# A minibinder against a cytochrome b5 heme-binding domain

One valine lay at the centre of the site, with both helices of the starting binder resting against it. It belonged to the target, a cytochrome b5 heme-binding domain-containing protein from Eumetazoa.

Target sequence: MDRMVSLKEIQKHNKVDNAWIVIDGKVYNVSSYIASHPGGDSILKNVGGDATEGFHNQPAHRVVKNHIASLLQKFYVGLLALEKENFDNQP

Starting binder, 65 residues: SKREKLIKEYEKDFKLAEKQYKKQYEKEGIVYDFFDYPSKSFDGFMAKFKKAMLEDLEIELKKLQ

Co-folded model of the target and the binder:
């Protein structure tokens, strides 16, 4: 059962040493990636938020999507919870 | 065919990505993306990117069987 993470909780993780990002409804802790990759701070523009649209607008990401999915899985935290609906009220 | 269409879509996006990476390299002297190390070798980066794309394309082509 995946962890459900609110956008409010994600927004608390907006620093270079404590950085979370959302792509396709999935939450990733990219803190170690930023620390270990020069230029990795280009992701900082989207930390604490949802980067889904910008991520998919890049042709490069469309032709290496399985490679990227494998990379991102290492940083997986959980699923983005919907702000309008309480998941505790759903089956 | 669906196979030929997929290959052409990958070729198109690869060319677009290459153009964007080359522009970045000419402006900044390095090339990088989310999924790899920054590199001062444009040819080295593009070789790794092409390898990743070919592997990805192979996976997607198997899905059409």
């Amino acid at each position: 059962m995946d962890r459900m993470v609110s956008l409010k909780e994600i927004q608390k993780h907006n620093k270079v040493d404590n950085a979370w990002i959302v792509i396709d409804g999935k939450v990733y802790n990219v803190s170690s990636y930023i620390a270990s990759h020069p230029g990795g701070d280009s992701i900082l523009k989207n930390v604490g938020g949802d980067a889904t649209e910008g991520f998919h607008n890049q042709p490069a990401h469309r032709v290496v999507k399985n490679h990227i999915a494998s990379l991102l899985q290492k940083f997986y935290v959980g699923l983005l919870a919907l702000e309008k609906e309480n998941f505790d009220n759903q089956p | 065919s669906k196979r030929e269409k997929l290959i052409k879509e990958y070729e198109k996006d690869f060319k677009l990505a290459e153009k964007q990476y080359k522009k970045q390299y000419e402006k900044e002297g390095i090339v990088y993306d989310f999924f790899d190390y920054p590199s001062k070798s444009f040819d080295g980066f593009m070789a790794k990117f092409k390898k990743a794309m070919l592997e990805d394309l192979e996976i997607e082509l198997k899905k059409l069987q």

That valine was Val63. The binder's first helix also covered target Pro59, Ala60 and Arg62, its second reached Lys65 and Asn66, and the connecting loop lay against Tyr33, His37 and His67. All structures and effects on binding described here came from computation, not experiment. Each mutant was made from, and compared with, the best binder so far, called the parent.

## The helices around target Val63

Changing alanine 17 to tryptophan gave a poorer predicted binder. In the first helix, the alanine had rested on target Ala60, whereas tryptophan also covered Pro59 and Val63. The binder shifted, gaining loop contacts but losing its Asp13 salt bridge to target Arg62 and its Tyr10 contact with Val63. The ring was probably too bulky here.

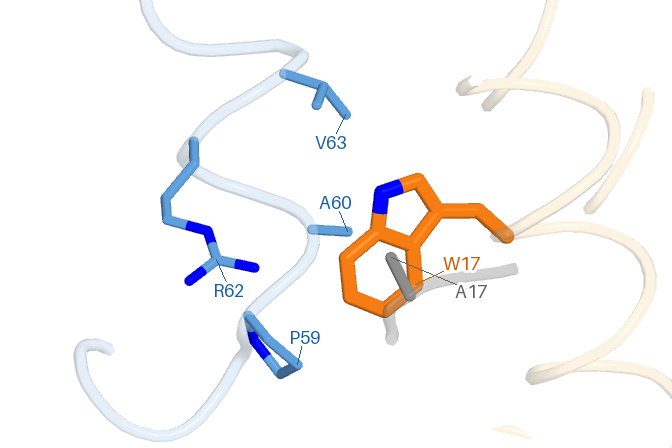
Binder alanine 17 to tryptophan, with the old side chain gray, the new one orange, and target Pro59, Ala60, Arg62 and Val63 blue. The close-ups each come from a single predicted structure, whose polar contacts are dashed; the description keeps to bonds found in a majority of the models.

The mutant combining aspartate 56 to lysine with glutamate 60 to threonine scored far below the parent. Both second-helix acids had hydrogen-bonded to target Asn66, and Glu60 had paired with target Lys65. The mutant could not be placed reliably, so its contacts were unknown. Removing acids and adding positive charge beside Lys65 was a plausible cause.

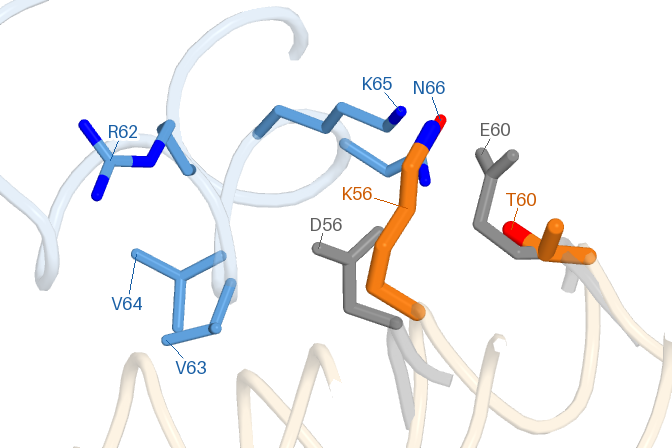
Binder aspartate 56 to lysine and glutamate 60 to threonine, overlaid on the parent's pose beside target Arg62 through Asn66.

Methionine 53 to tryptophan, together with glutamate 60 to leucine, was predicted to destabilize the complex severely. Met53 had lain against target Val63, and leucine could not reproduce the polar bonds of Glu60. No dependable binding arrangement emerged, and the effects of added bulk and lost charge could not be separated.

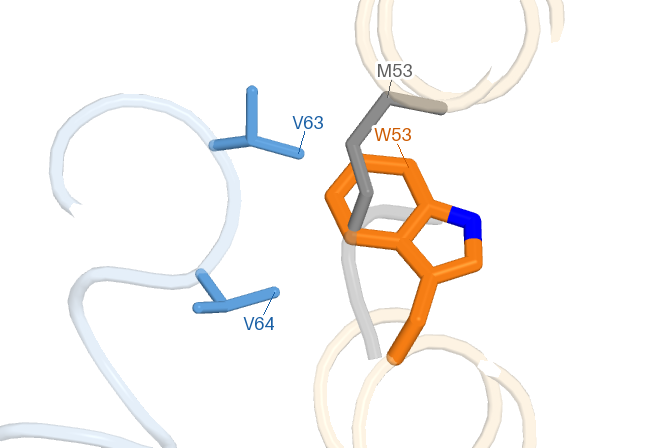
Binder methionine 53 to tryptophan, near target Val63 and Val64.

## The loop and the flanking helix positions

Tyrosine 32 to serine scored about level with the parent. This loop tyrosine had only grazed target Gly39 and Ser42, and serine made no lasting contact, suggesting that the ring contributed little.

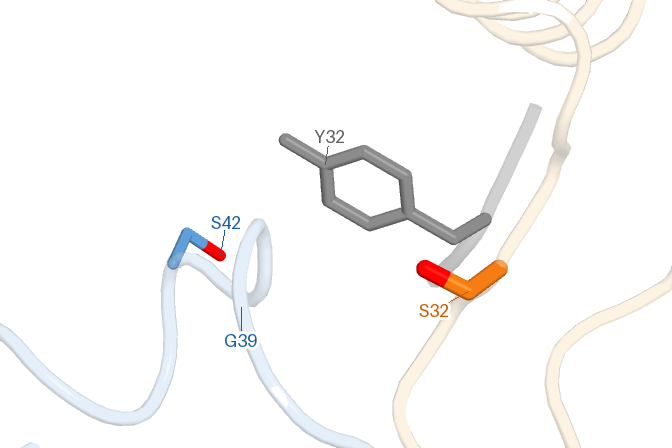
Binder tyrosine 32 to serine, near target Gly39 and Ser42.

Changing aspartate 36 to leucine produced a better predicted binder, which became the parent. Aspartate had brushed target Tyr33 and His37, and leucine touched Tyr33 and His67 just as lightly. The gains appeared next door, where binder Phe34 reached target Ile34 and binder Phe35 reached target Ile23 and Phe55. Removing the charge may have let the loop settle against this hydrophobic surface.

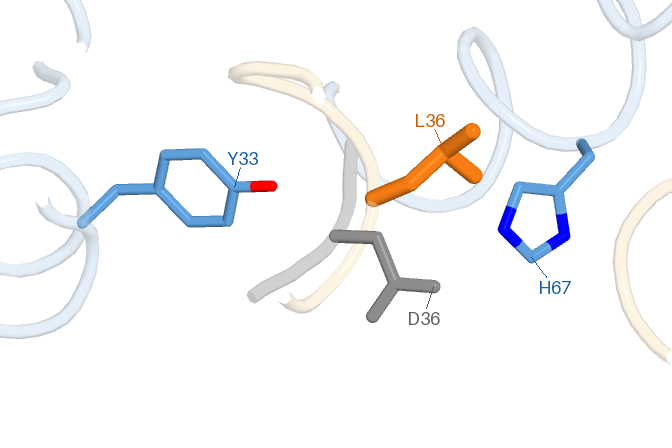
Binder aspartate 36 to leucine, near target Tyr33 and His67.

Tyrosine 32 to leucine and alanine 52 to leucine together scored above the parent, and both were kept. Ala52, in the second helix, had scarcely reached target Val63 and Val64, while the longer leucine packed against His67. Leu32 only skimmed target Gly39, and the loop backbone gained hydrogen bonds to target His37. This mutant alone could not apportion the benefit.

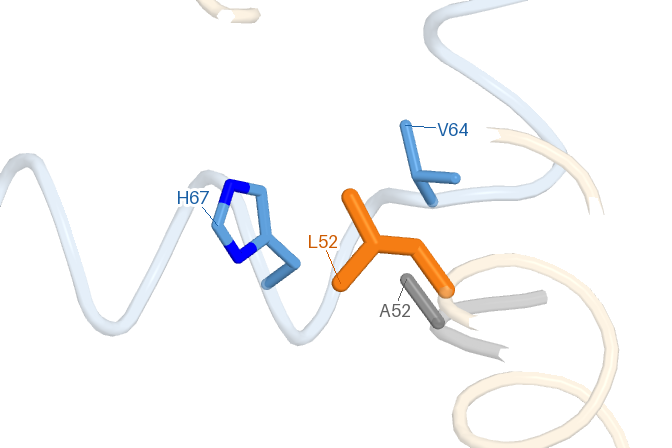
Binder alanine 52 to leucine, near target Val64 and His67.

Aspartate 13 to glutamate was predicted to stabilize the complex and was carried forward. This first-helix acid kept its salt bridge to target Arg62 and its contact with Val63, but now leaned on Arg62 instead of Pro59. The extra methylene probably suited the distance to the arginine. Elsewhere, binder Gln20 and the Phe35 backbone gained hydrogen bonds to target Gln58 and His67, respectively, while binder Glu60 lost its salt bridge.

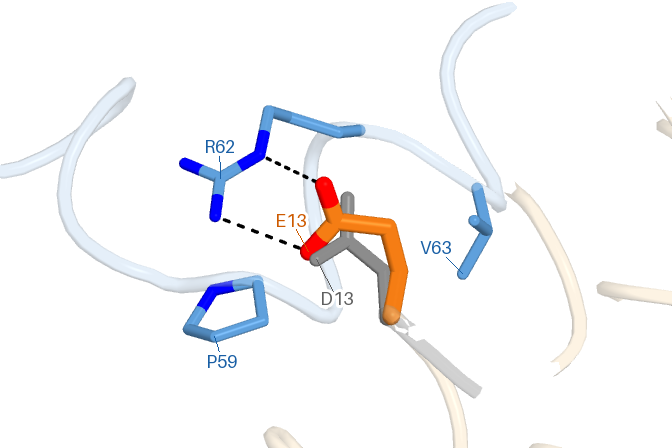
Binder aspartate 13 to glutamate, near target Pro59, Arg62 and Val63.

## The loop against target Pro38 and Phe55

Tyrosine 37 to leucine left predicted binding essentially unchanged. Both side chains rested on target Pro38, so that contact did not appear to require an aromatic ring.

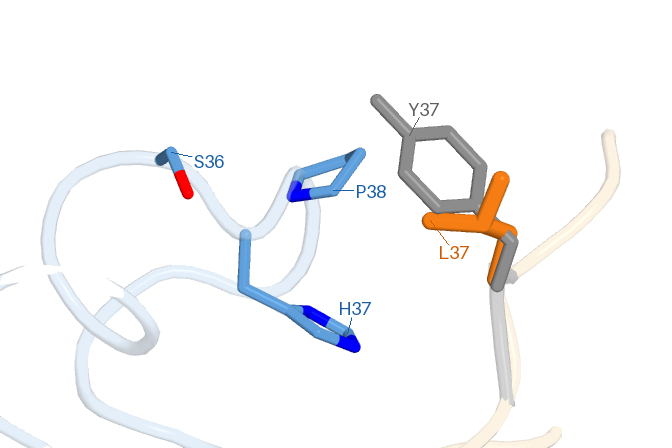
Binder tyrosine 37 to leucine, near target Ser36, His37 and Pro38.

With phenylalanine 35 to valine, the mutant scored about the same as the parent. Valine retained the packing against target Phe55, His61 and Ile68, but lost Leu72 and the backbone hydrogen bond to His67. Binder Phe34 spread onto target Gly40 and Phe55, perhaps compensating for its smaller neighbour.

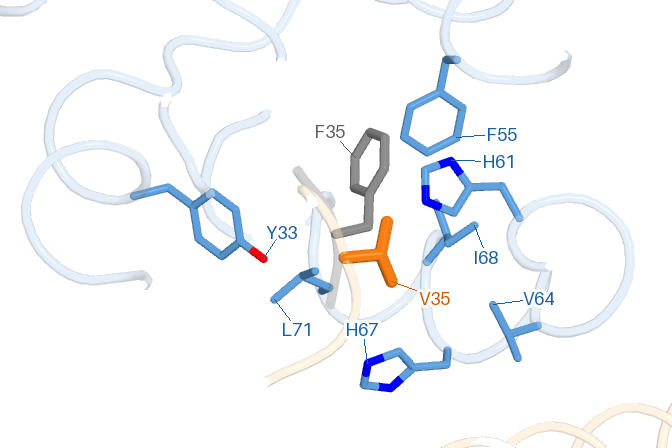
Binder phenylalanine 35 to valine, among target residues including Phe55, His61, His67 and Ile68.

Leucine 32 to serine gave neither a better nor a poorer predicted binder. Both residues merely brushed the target around Gly39. That leucine was dispensable here suggested that binder Leu52 had supplied the benefit of the earlier paired substitutions.

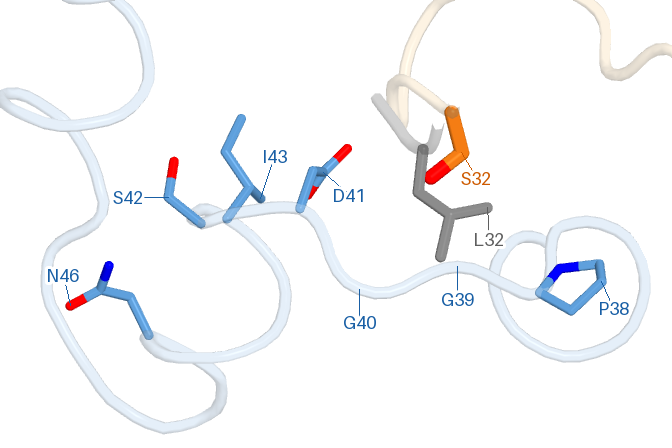
Binder leucine 32 to serine, near target Pro38 through Ile43 and Asn46.

Changing tyrosine 37 to methionine made no appreciable difference to predicted stability. Methionine lay against target Tyr33 and His37 instead of Pro38, apparently an even trade.

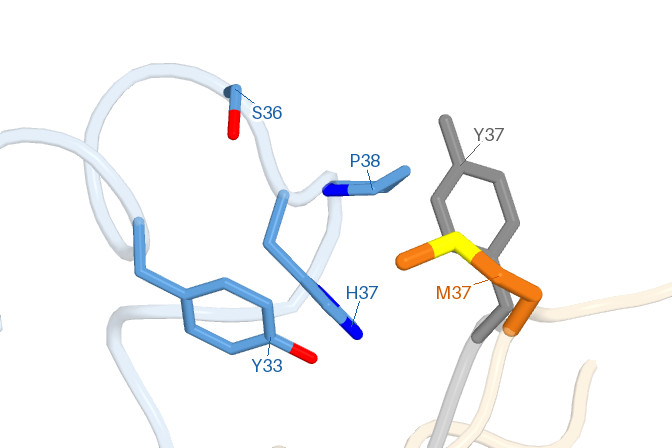
Binder tyrosine 37 to methionine, near target Tyr33, Ser36, His37 and Pro38.

Tyrosine 37 to glutamate scored on a par with the parent. Glutamate gave up target Pro38 and found no steady partner, implying that packing at this position mattered little. The parent therefore remained the design that had introduced Glu13.

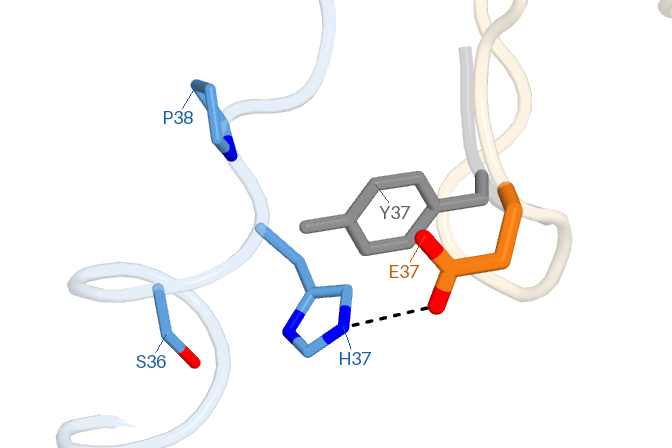
Binder tyrosine 37 to glutamate, near target Ser36, His37 and Pro38.

## Along the target from Pro59 to Leu72

Combining glutamate 13 to isoleucine with aspartate 56 to arginine gave a far poorer predicted binder. Isoleucine touched target Pro59 and Val63 but could not keep the salt bridge to Arg62. Arginine still hydrogen-bonded to target Asn66, yet lost the aspartate's bonds to the backbone of Lys65 and Asn66, and replaced a salt bridge to Lys65 with a like charge nearby. Either substitution, or both, could have caused the drop.

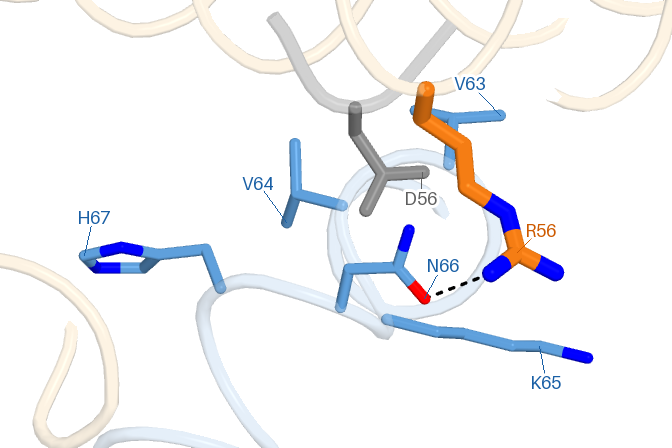
Binder aspartate 56 to arginine, near target Val63 through His67.

Leucine 16 to methionine was predicted to leave the complex about as stable, and was not kept. Both side chains reached from the first helix to target Pro59, consistent with their similar size and hydrophobicity.

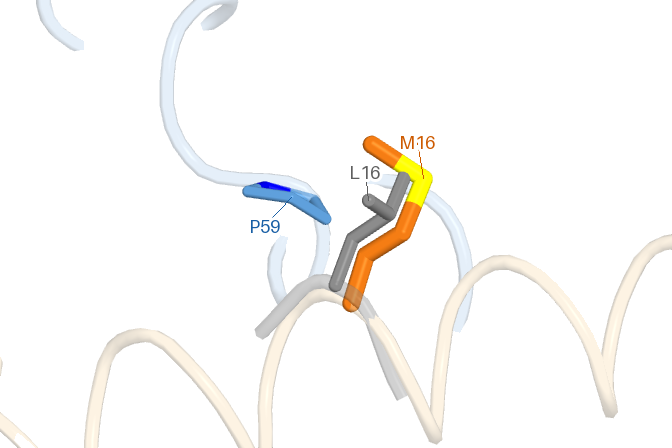
Binder leucine 16 to methionine, near target Pro59.

Glutamate 60 to aspartate scored far below the parent. The shorter acid kept a hydrogen bond to target Asn66 and exchanged packing against Lys65 for a salt bridge, so local contacts did not explain the loss. Farther away, hydrogen bonds to target Gln58 and His67 from binder Gln20 and Phe35 disappeared. The shorter reach may have pulled the rest of the binder out of its preferred position.

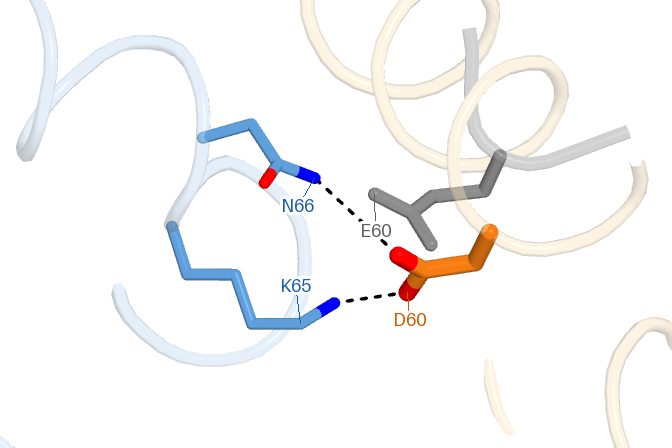
Binder glutamate 60 to aspartate, near target Lys65 and Asn66.

Phenylalanine 35 to threonine was predicted to destabilize the complex. Threonine hydrogen-bonded to target His61 and touched Ile68 and Leu71, but no longer reached Phe55 or Leu72. Since the similarly sized valine had been tolerated, a hydroxyl in this largely hydrophobic patch was a likelier cause than lost bulk.

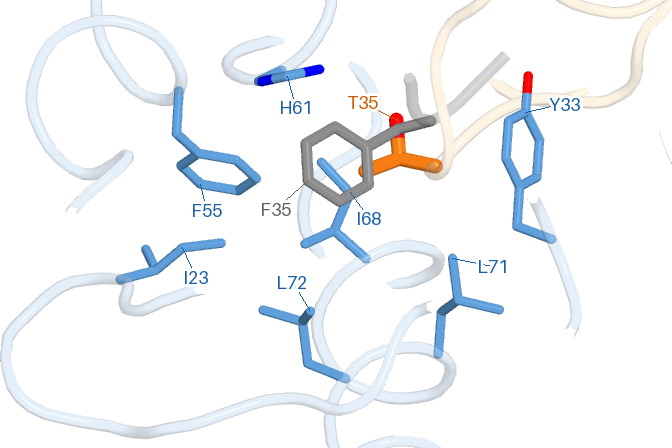
Binder phenylalanine 35 to threonine, among target residues including Phe55, His61, Ile68, Leu71 and Leu72.

## The whole interface

The best design carried aspartate 13 to glutamate, tyrosine 32 to leucine, aspartate 36 to leucine and alanine 52 to leucine. It was a far better predicted binder than the start, with a confidently modelled interface.

Final binder: SKREKLIKEYEKEFKLAEKQYKKQYEKEGIVLDFFLYPSKSFDGFMAKFKKLMLEDLEIELKKLQ

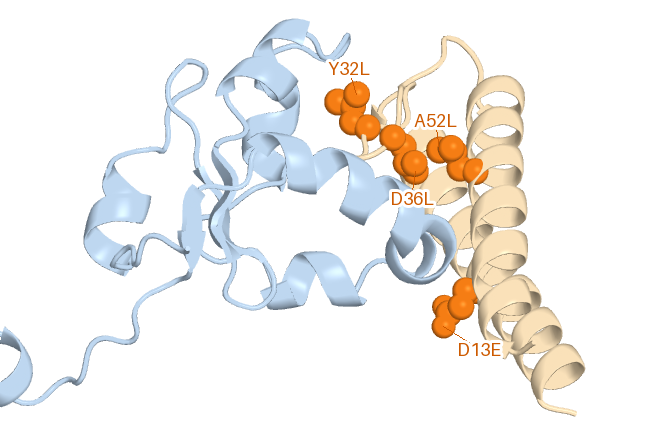
The final complex, with the target pale blue, the binder pale orange and side chains that differ from the start as orange spheres.

The predictions favored a hydrophobic centre flanked by acids: binder Glu13 facing target Arg62, and binder Asp56 and Glu60 facing target Lys65 and Asn66. Length mattered as well as charge, with glutamate preferred over aspartate at both 13 and 60. The case for Asp56 rested on its contacts and on paired substitutions. Between the acids, binder Tyr10, Phe49 and Met53 covered target Val63, though none was varied alone.

Elsewhere on the binder, the predictions favored a small residue at 17, hydrophobic side chains at 35 and 36 beside Phe34, and probably leucine at 52 against target His67. Positions 32 and 37 tolerated varied chemistry, and 16 accepted methionine. They argued against a bulky ring at 17, a polar side chain at 35, a shortened acid at 60 and, less directly, positive charge at 56.